The target was a nucleotidyltransferase domain-containing protein from a Spirochaetaceae bacterium, with this sequence: MSGDTTVVVSDEFRADVERAIEVLRSEGAKEIYVFGSIVEPESQRSPSDLDLAVSGLPPERFFHVHGVLLGELEHEFDLVDLDQDSRFVRALREWGTLERVG

The starting binder was a nanobody (VHH), with this sequence: EVQLVESGGGLVQAGESLRLSCAASGSDYPYLMQGWYRQPPGKQREGVAAIYRGGDEKYAESVKGRFAISKANAKNTVYLQMNSLRPEDTAVYYCKVEVRRNEYWGQGTQVTVSS

A model of the two together, with the target as the first chain:
């Protein structure tokens, strides 16, 4: 695996990340992040999930965008709304590694 | 193969309540999304409420404060509690789930709210 001083996203995931950025920005997202296993090398035993986090996306557009990404991305994904006040979001902000991609 | 069983629709008066349920079976994988859409007469299907993996609950602006989504994980069942119903809530309501890379839809249940 190539080392680097920045988050490394393989070419396979890079295309999905770029597509996700395009969709999310077109729907009004302000900030777009990746987190979780995608920002580190993935185990060879199973497919990697693409963990995405977004801010500034209106709730009604979230329904739409989630469905669009389900159809357009090659990998399984999660989309987390950073504007949500939930235990998970608070934990992600406090202890998670968020890498801004858009 | 995911199977969806919807129930709870019907005809009610404005101001009354209904509870929809959607029991899902046939998947050993976590659900990425469980929720409800609706299609009002002559209009496009629109999202109403959903629970996403990670705990996010989302509501359409028009139903916030009146509708509440919940789930019973042991039964793989999602519920939509619809309070203070209005005639504009009249629609066919569809259960939707996302599992792995696939989406599954229920056959729909009619909710009619008369004034």
């Amino acid at each position: 695996m190539s080392g680097d001083t920045t988050v490394v996203v393989s070419d396979e995931f890079r295309a999905d990340v770029e597509r996700a950025i395009e969709v999310l920005r077109s729907e009004g997202a302000k900030e777009i992040y990746v987190f979780g296993s995608i920002v580190e090398p993935e185990s060879q035993r199973s497919p990697s999930d693409l963990d995405l986090a977004v801010s500034g996306l209106p709730p009604e557009r979230f329904f739409h965008v989630h469905g669009v990404l389900l159809g357009e991305l090659e990998h399984e994904f999660d989309l987390v709304d950073l504007d949500q006040d939930s235990r998970f979001v608070r934990a992600l902000r406090e202890w998670g590694t968020l890498e801004r991609v858009g | 193969e995911v199977q969806l069983v919807e129930s709870g629709g019907g005809l009610v008066q404005a101001g009354e309540s209904l509870r929809l349920s959607c029991a899902a079976s046939g998947s050993d994988y976590p659900y990425l999304m469980q929720g409800w859409y609706r299609q009002p007469p002559g209009k496009q299907r629109e999202g109403v409420a959903a629970i996403y993996r990670g705990g996010d609950e989302k509501y359409a602006e028009s139903v916030k404060g009146r509708f509440a989504i919940s789930k019973a994980n042991a039964k793989n069942t999602v519920y939509l509690q619809m309070n203070s119903l209005r005639p504009e809530d009249t629609a066919v309501y569809y259960c939707k789930v996302e599992v792995r890379r696939n989406e599954y839809w229920g056959q729909g249940t009619q909710v009619t709210v008369s004034s």

The site on the target combined a helical face bearing Phe62, Phe63, His66 and Leu70 with loops and strands rich in acidic residues, among them Asp49, Glu74, Glu76, Asp78 and Asp81. The starting nanobody met it through CDR2 and CDR3. Residues are numbered sequentially along each chain, without an antibody numbering scheme.

All structures and binding outcomes here were computed, not measured. Each step altered the baseline, meaning the best design up to that point, and was compared with it.

When alanine 50 to valine was introduced in CDR2, the predicted verdict for binding was impairment. Ala50 had rested against the target's Phe63, and the variant could not be placed reliably on the target. A branched side chain may have been too bulky for a space that suited a methyl group.

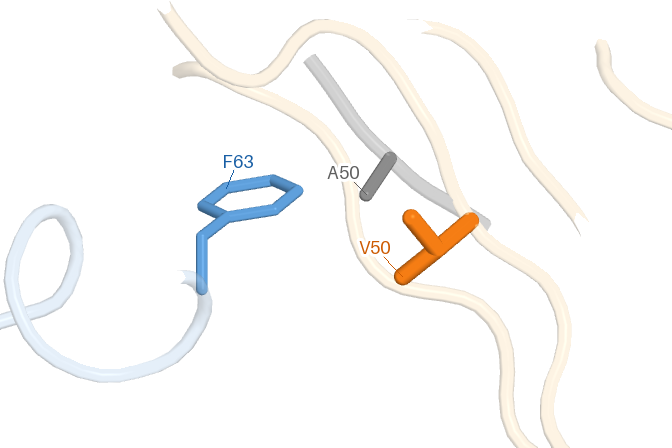
Alanine 50 to valine is shown beside the target's Phe63, with the old side chain gray, the new one orange and target residues blue. Each close-up shows one of several predicted models, with close polar atoms joined by dashes; the text follows the consensus of the predictions, so the two can differ.

What glutamate 103 to tyrosine produced, in CDR3, was weaker predicted binding. The glutamate had only grazed the target's Leu70, and the tyrosine variant had no dependable pose. So faint a contact did not explain the loss.

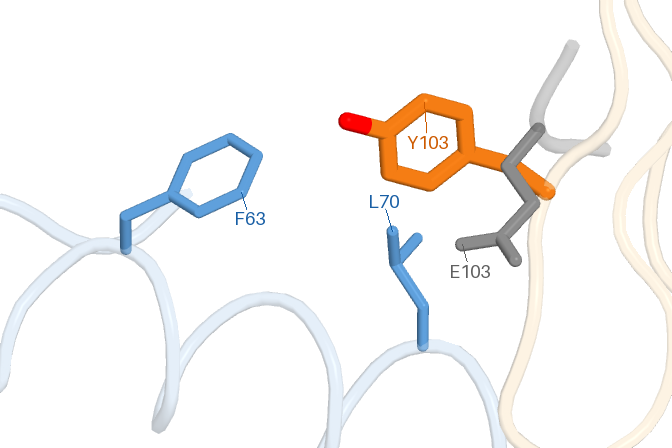
Glutamate 103 to tyrosine is shown with the target's Phe63 and Leu70.

With glycine 54 to phenylalanine in CDR2, the binder roughly matched the baseline in the model. The glycine had made no steady contact, whereas the ring lay against the target's Asp78, Val80 and Phe88. There was evidently room for an aromatic group, but the added packing brought no clear benefit, and the mutation was not kept.

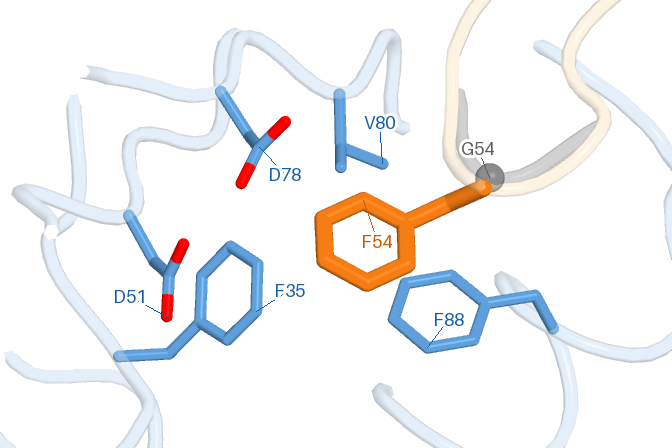
Glycine 54 to phenylalanine is shown among the target's Phe35, Asp51, Asp78, Val80 and Phe88.

The takeaway for glutamate 103 to methionine was that predicted binding deteriorated. The light touch on the target's Leu70 again gave way to an uncertain pose. Both a flexible and an aromatic replacement had now fared worse, suggesting a role for the glutamate that its contacts did not reveal.

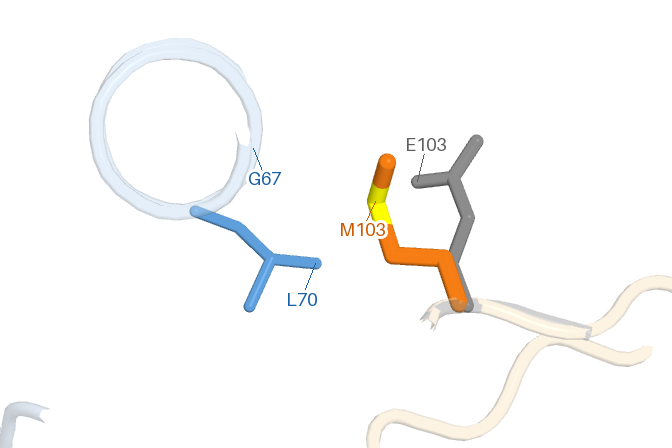
Glutamate 103 to methionine, laid onto the baseline pose, is shown near the target's Gly67 and Leu70.

With arginine 53 to lysine in CDR2, the binder plausibly bound about as well as before, according to the model. Arginine had formed salt bridges with the target's Asp49 and Asp78, while lysine reached only Asp49. The binder's Arg101 also lost its contacts with the target's Glu74. Preserving the positive charge apparently sufficed, but without a gain the baseline stood.

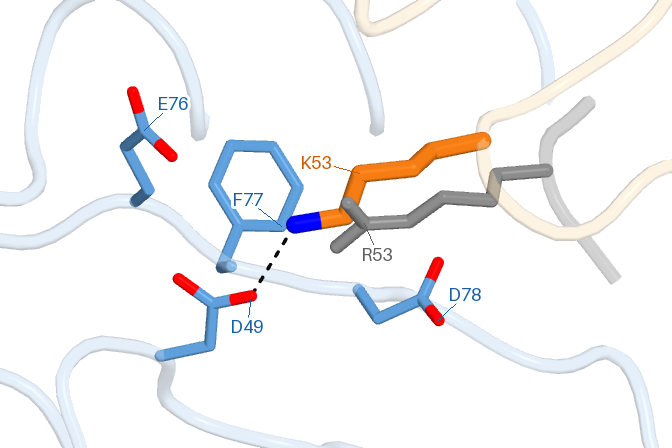
Arginine 53 to lysine is shown with the target's Asp49, Glu76, Phe77 and Asp78.

When leucine 32 to arginine was introduced in CDR1, the predicted verdict was a large improvement. Leucine had had no steady partner. Arginine formed salt bridges with the target's Asp49, Glu76 and Asp78 and hydrogen-bonded to the backbone of Phe77. Its long side chain and broad, charged tip probably suited this cluster by engaging several carboxylates at once.

Elsewhere, the binder's Arg100 and Arg101 gained packing against the target's Glu76, while Ala50 and Lys58 gave up some contacts. This design became the baseline.

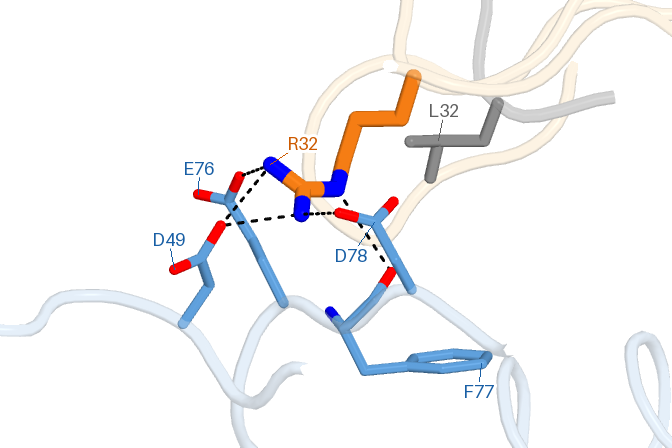
Leucine 32 to arginine is shown with the target's Asp49, Glu76, Phe77 and Asp78.

What arginine 53 to lysine and tyrosine 59 to glutamate produced together, both in CDR2, was essentially unaltered predicted binding. Arg53 had by now bridged the target's Asp49, Asp51 and Asp78, and lysine again kept only Asp49. Position 59 merely brushed the target's Phe63 with either side chain. The binder's Glu98 lost its hydrogen bond to the target's His66, and neither mutation was retained.

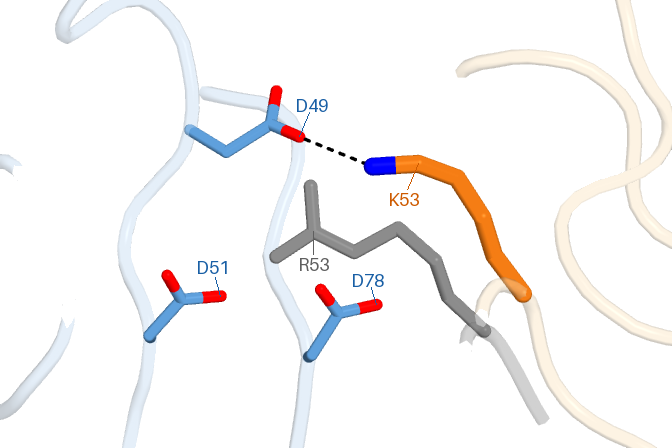
Arginine 53 to lysine is shown with the target's Asp49, Asp51 and Asp78.

With tyrosine 52 to serine in CDR2 and lysine 96 to glutamate in CDR3, the binder fell far below the baseline in the model. Tyr52 had lain against the target's Phe62 and His66, whereas Lys96 had hardly reached Leu70, and the variant found no reliable pose. Losing aromatic packing or reversing a charge near an acidic surface could each have been costly, and this step could not separate them.

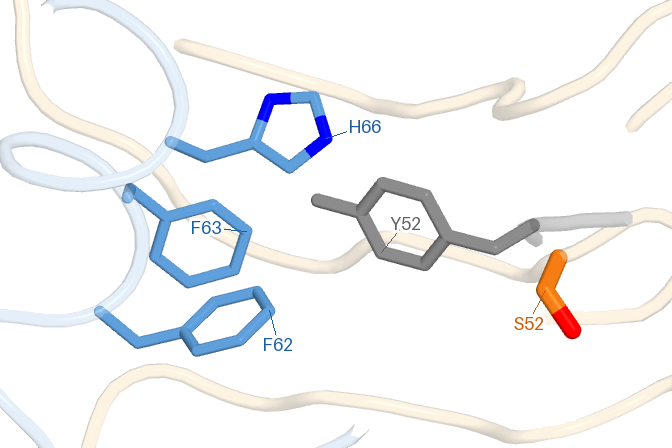
Tyrosine 52 to serine is shown with the target's Phe62, Phe63 and His66.

The takeaway for arginine 53 to glutamate was that predicted binding deteriorated sharply. A carboxylate replaced the group that had paired with the target's Asp49, Asp51 and Asp78, and no convincing complex emerged. Since lysine had been tolerated, charge appeared to matter more here than exact shape.

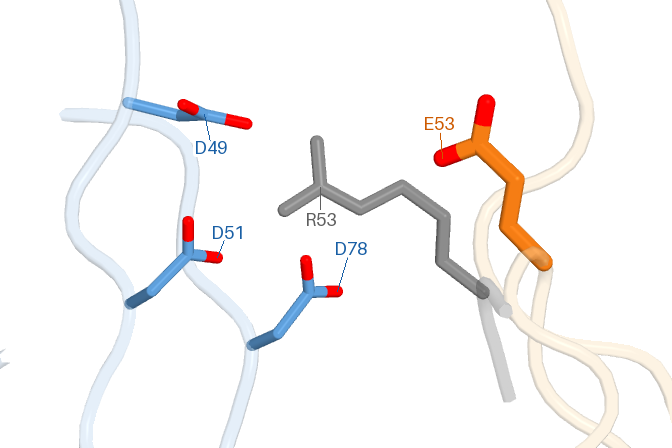
Arginine 53 to glutamate, laid onto the baseline pose, is shown with the target's Asp49, Asp51 and Asp78.

With arginine 32 to serine and, in CDR2, lysine 58 to leucine, the binder plausibly bound far worse, going by the prediction. Arg32 had engaged the target's acidic cluster, while Lys58 had lain along Phe62 and Phe63 and paired with Asp81. Neither replacement could form a salt bridge, and the pose became uncertain. The earlier gain from Arg32 made its removal a likely cause, though the share due to Lys58 remained unknown.

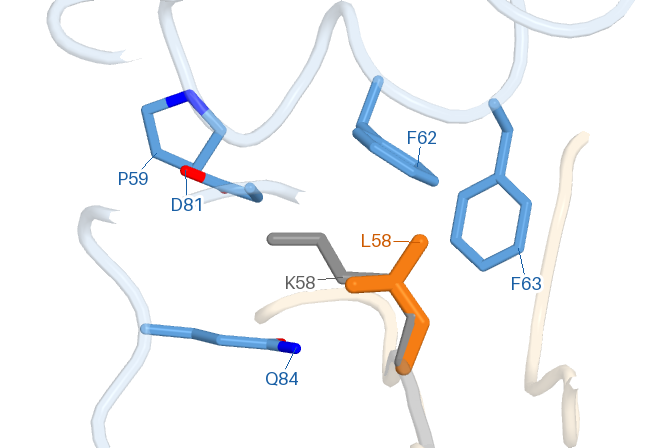
Lysine 58 to leucine, laid onto the baseline pose, is shown with the target's Phe62, Phe63, Asp81 and Gln84.

When tyrosine 59 to glutamate was introduced with arginine 101 to aspartate in CDR3, the predicted verdict was severe impairment. Arg101 had hydrogen-bonded to the backbone of the target's Leu73 and Glu74 and packed along Glu74, His75 and Glu76. The variant had no trustworthy pose. The peripheral Glu59 had been tolerated in an earlier pair, so suspicion fell mainly on Asp101, which could not donate those bonds and would face like charges.

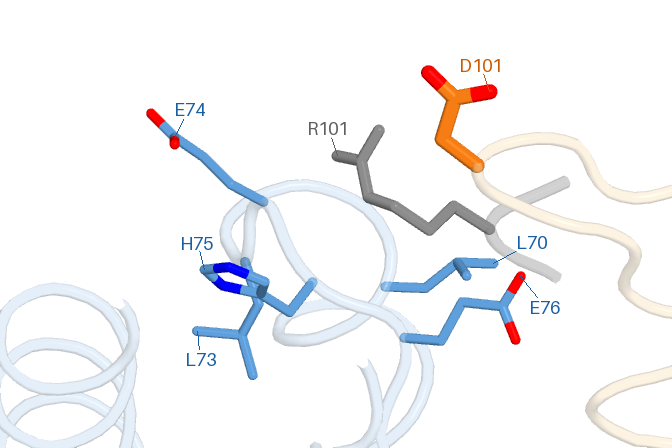
Arginine 101 to aspartate is shown with the target's Leu70, Leu73, Glu74, His75 and Glu76.

What glycine 54 to tyrosine produced was tighter predicted binding. Where glycine had scarcely reached the target's Phe88, tyrosine packed against Phe35, Asp51, Asp78 and Phe88 and hydrogen-bonded to Asp51. A ring with a polar tip seemed well matched to this partly aromatic, partly acidic patch. The hydroxyl may explain why tyrosine helped where phenylalanine had not, although phenylalanine had been tried before Arg32 was present. Tyr54 joined the baseline.

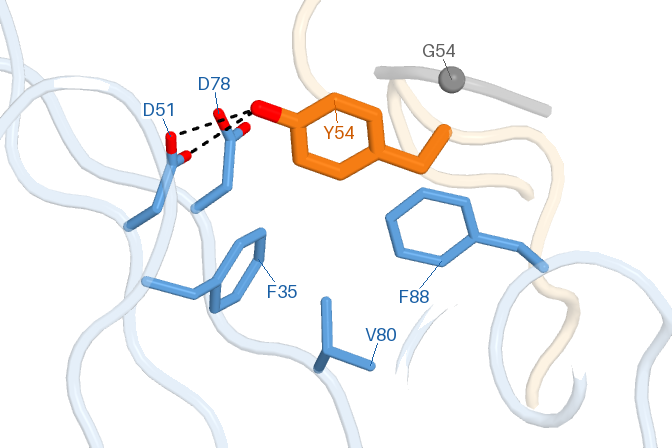
Glycine 54 to tyrosine is shown among the target's Phe35, Asp51, Asp78, Val80 and Phe88.

With arginine 101 to lysine, the binder stayed level with the baseline in the model. Lysine still packed along the target's Glu74, His75 and Glu76, and its backbone partners were Leu70 and Leu73 instead of Leu73 and Glu74. Either long, positively charged hydrogen-bond donor seemed able to serve this loop, and arginine stayed.

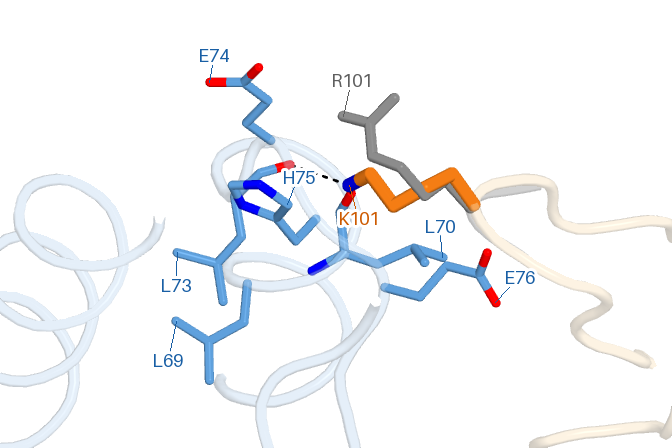
Arginine 101 to lysine is shown with the target's Leu70, Leu73, Glu74, His75 and Glu76.

The takeaway for arginine 32 to tyrosine was that predicted binding deteriorated. Tyrosine hydrogen-bonded to the target's Asp49 and Glu76 and also packed against Phe77 and Asp78. The salt bridges from position 32 were gone, however, and the binder's Arg100 lost its hold on Glu76. Neutral hydrogen bonds and broader packing apparently could not replace a positive charge among these carboxylates.

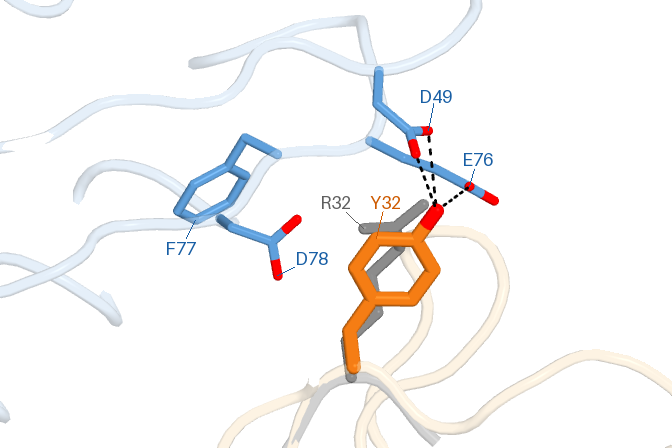
Arginine 32 to tyrosine is shown with the target's Asp49, Glu76, Phe77 and Asp78.

With aspartate 56 to arginine in CDR2, the binder plausibly bound far worse, as modelled. The aspartate had only skimmed the target's Leu79, Val80, Gln84 and Ser86, and the variant could not be positioned with confidence. Those contacts offered little explanation, though arginine may have been too large. Adding positive charge was evidently not a general recipe for this target.

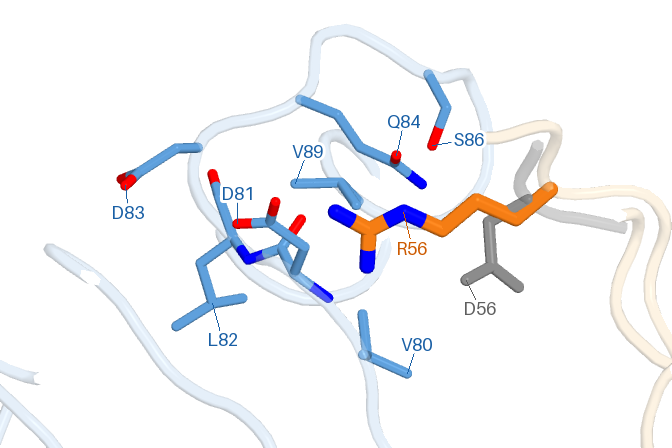
Aspartate 56 to arginine, laid onto the baseline pose, is shown with the target's Val80, Asp81, Gln84 and Ser86.

When aspartate 56 to glutamine was introduced with glutamate 98 to valine in CDR3, the predicted verdict was improvement. Unlike the loosely held aspartate, Gln56 packed against the target's Asp81 and Gln84 and hydrogen-bonded to their backbone. Val98 gave up the glutamate's hydrogen bond to the target's His66 but still packed on Leu70, a natural partner for a nonpolar side chain.

Nearby, the binder's Ala50 regained the target's Phe63, and the backbone of the binder's Glu57 bonded to the target's Gln84. Both mutations removed a negative charge facing an acidic protein, which may have helped, but neither could be credited alone. Both entered the baseline.

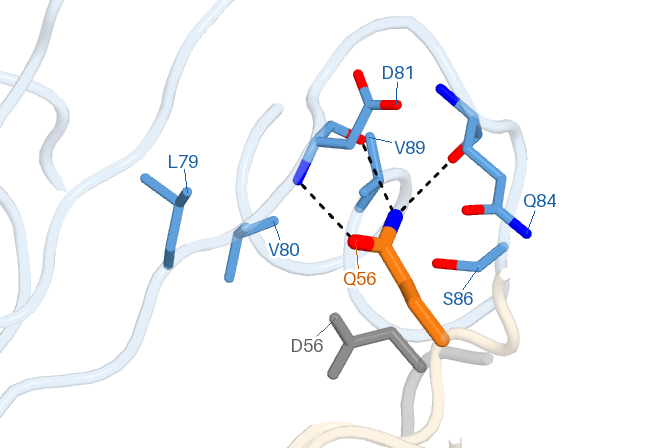
Aspartate 56 to glutamine is shown with the target's Leu79, Val80, Asp81, Gln84 and Ser86.

What glutamate 57 to glutamine produced, in CDR2, was much the same predicted binding. Both residues hydrogen-bonded to the target's Gln84 through their own backbone, which probably made the side chain's charge unimportant. The baseline was unchanged.

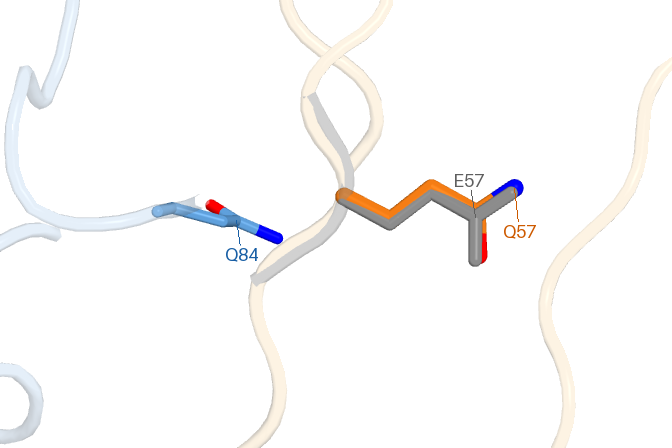
Glutamate 57 to glutamine is shown beside the target's Gln84.

With arginine 100 to histidine in CDR3, the binder was predicted to perform about as well as the baseline. Histidine exchanged the salt bridge with the target's Glu76 for a hydrogen bond and still packed against that residue. A polar contact seemed sufficient here, but the mutation offered no advantage and was set aside.

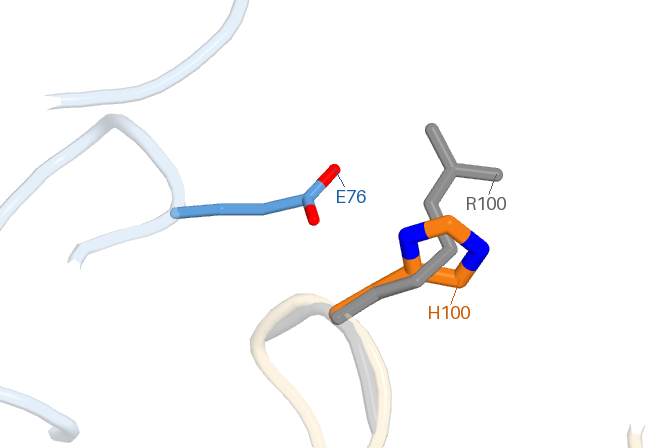
Arginine 100 to histidine is shown beside the target's Glu76.

The best design therefore carried leucine 32 to arginine, glycine 54 to tyrosine, aspartate 56 to glutamine and glutamate 98 to valine. It had a confidently modelled interface and was predicted to bind far better than the starting nanobody.

Its sequence was: EVQLVESGGGLVQAGESLRLSCAASGSDYPYRMQGWYRQPPGKQREGVAAIYRYGQEKYAESVKGRFAISKANAKNTVYLQMNSLRPEDTAVYYCKVVVRRNEYWGQGTQVTVSS

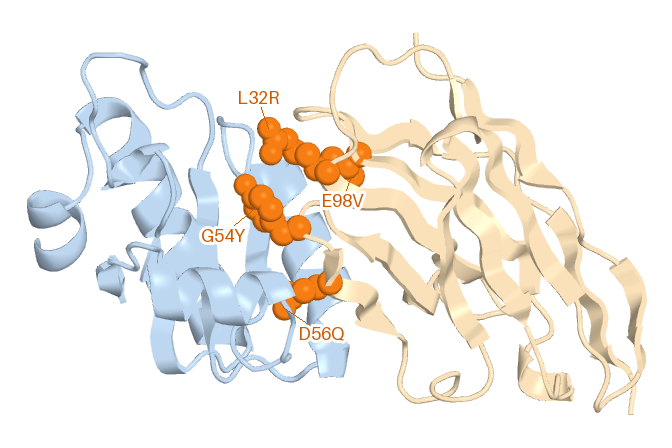
The whole final complex is shown with the target pale blue, the binder pale orange and the side chains that differ from the start as orange spheres.

Above all, the predictions favored positive charge aimed at the target's cluster of Asp49, Asp51, Glu76 and Asp78, supplied by arginine at binder position 32 and arginine or lysine at 53. They also favored a long basic residue at 101 against the target loop from Leu73 to Glu76, while position 100 accepted either arginine or histidine. Tyrosine at 54 served the patch where the target's Phe35 and Phe88 met Asp51.

On the helical face, the favored design kept a small Ala50, an aromatic Tyr52 and Lys58, which also paired with the target's Asp81, although the last two were never tested alone. Glutamine at 56, bonding to the target's backbone, and valine at 98, against its Leu70, were favored as a pair.

The predictions argued against acidic residues at 53 and probably 101, uncharged residues at 32, added bulk at 50, arginine at 56, and tyrosine or methionine in place of Glu103.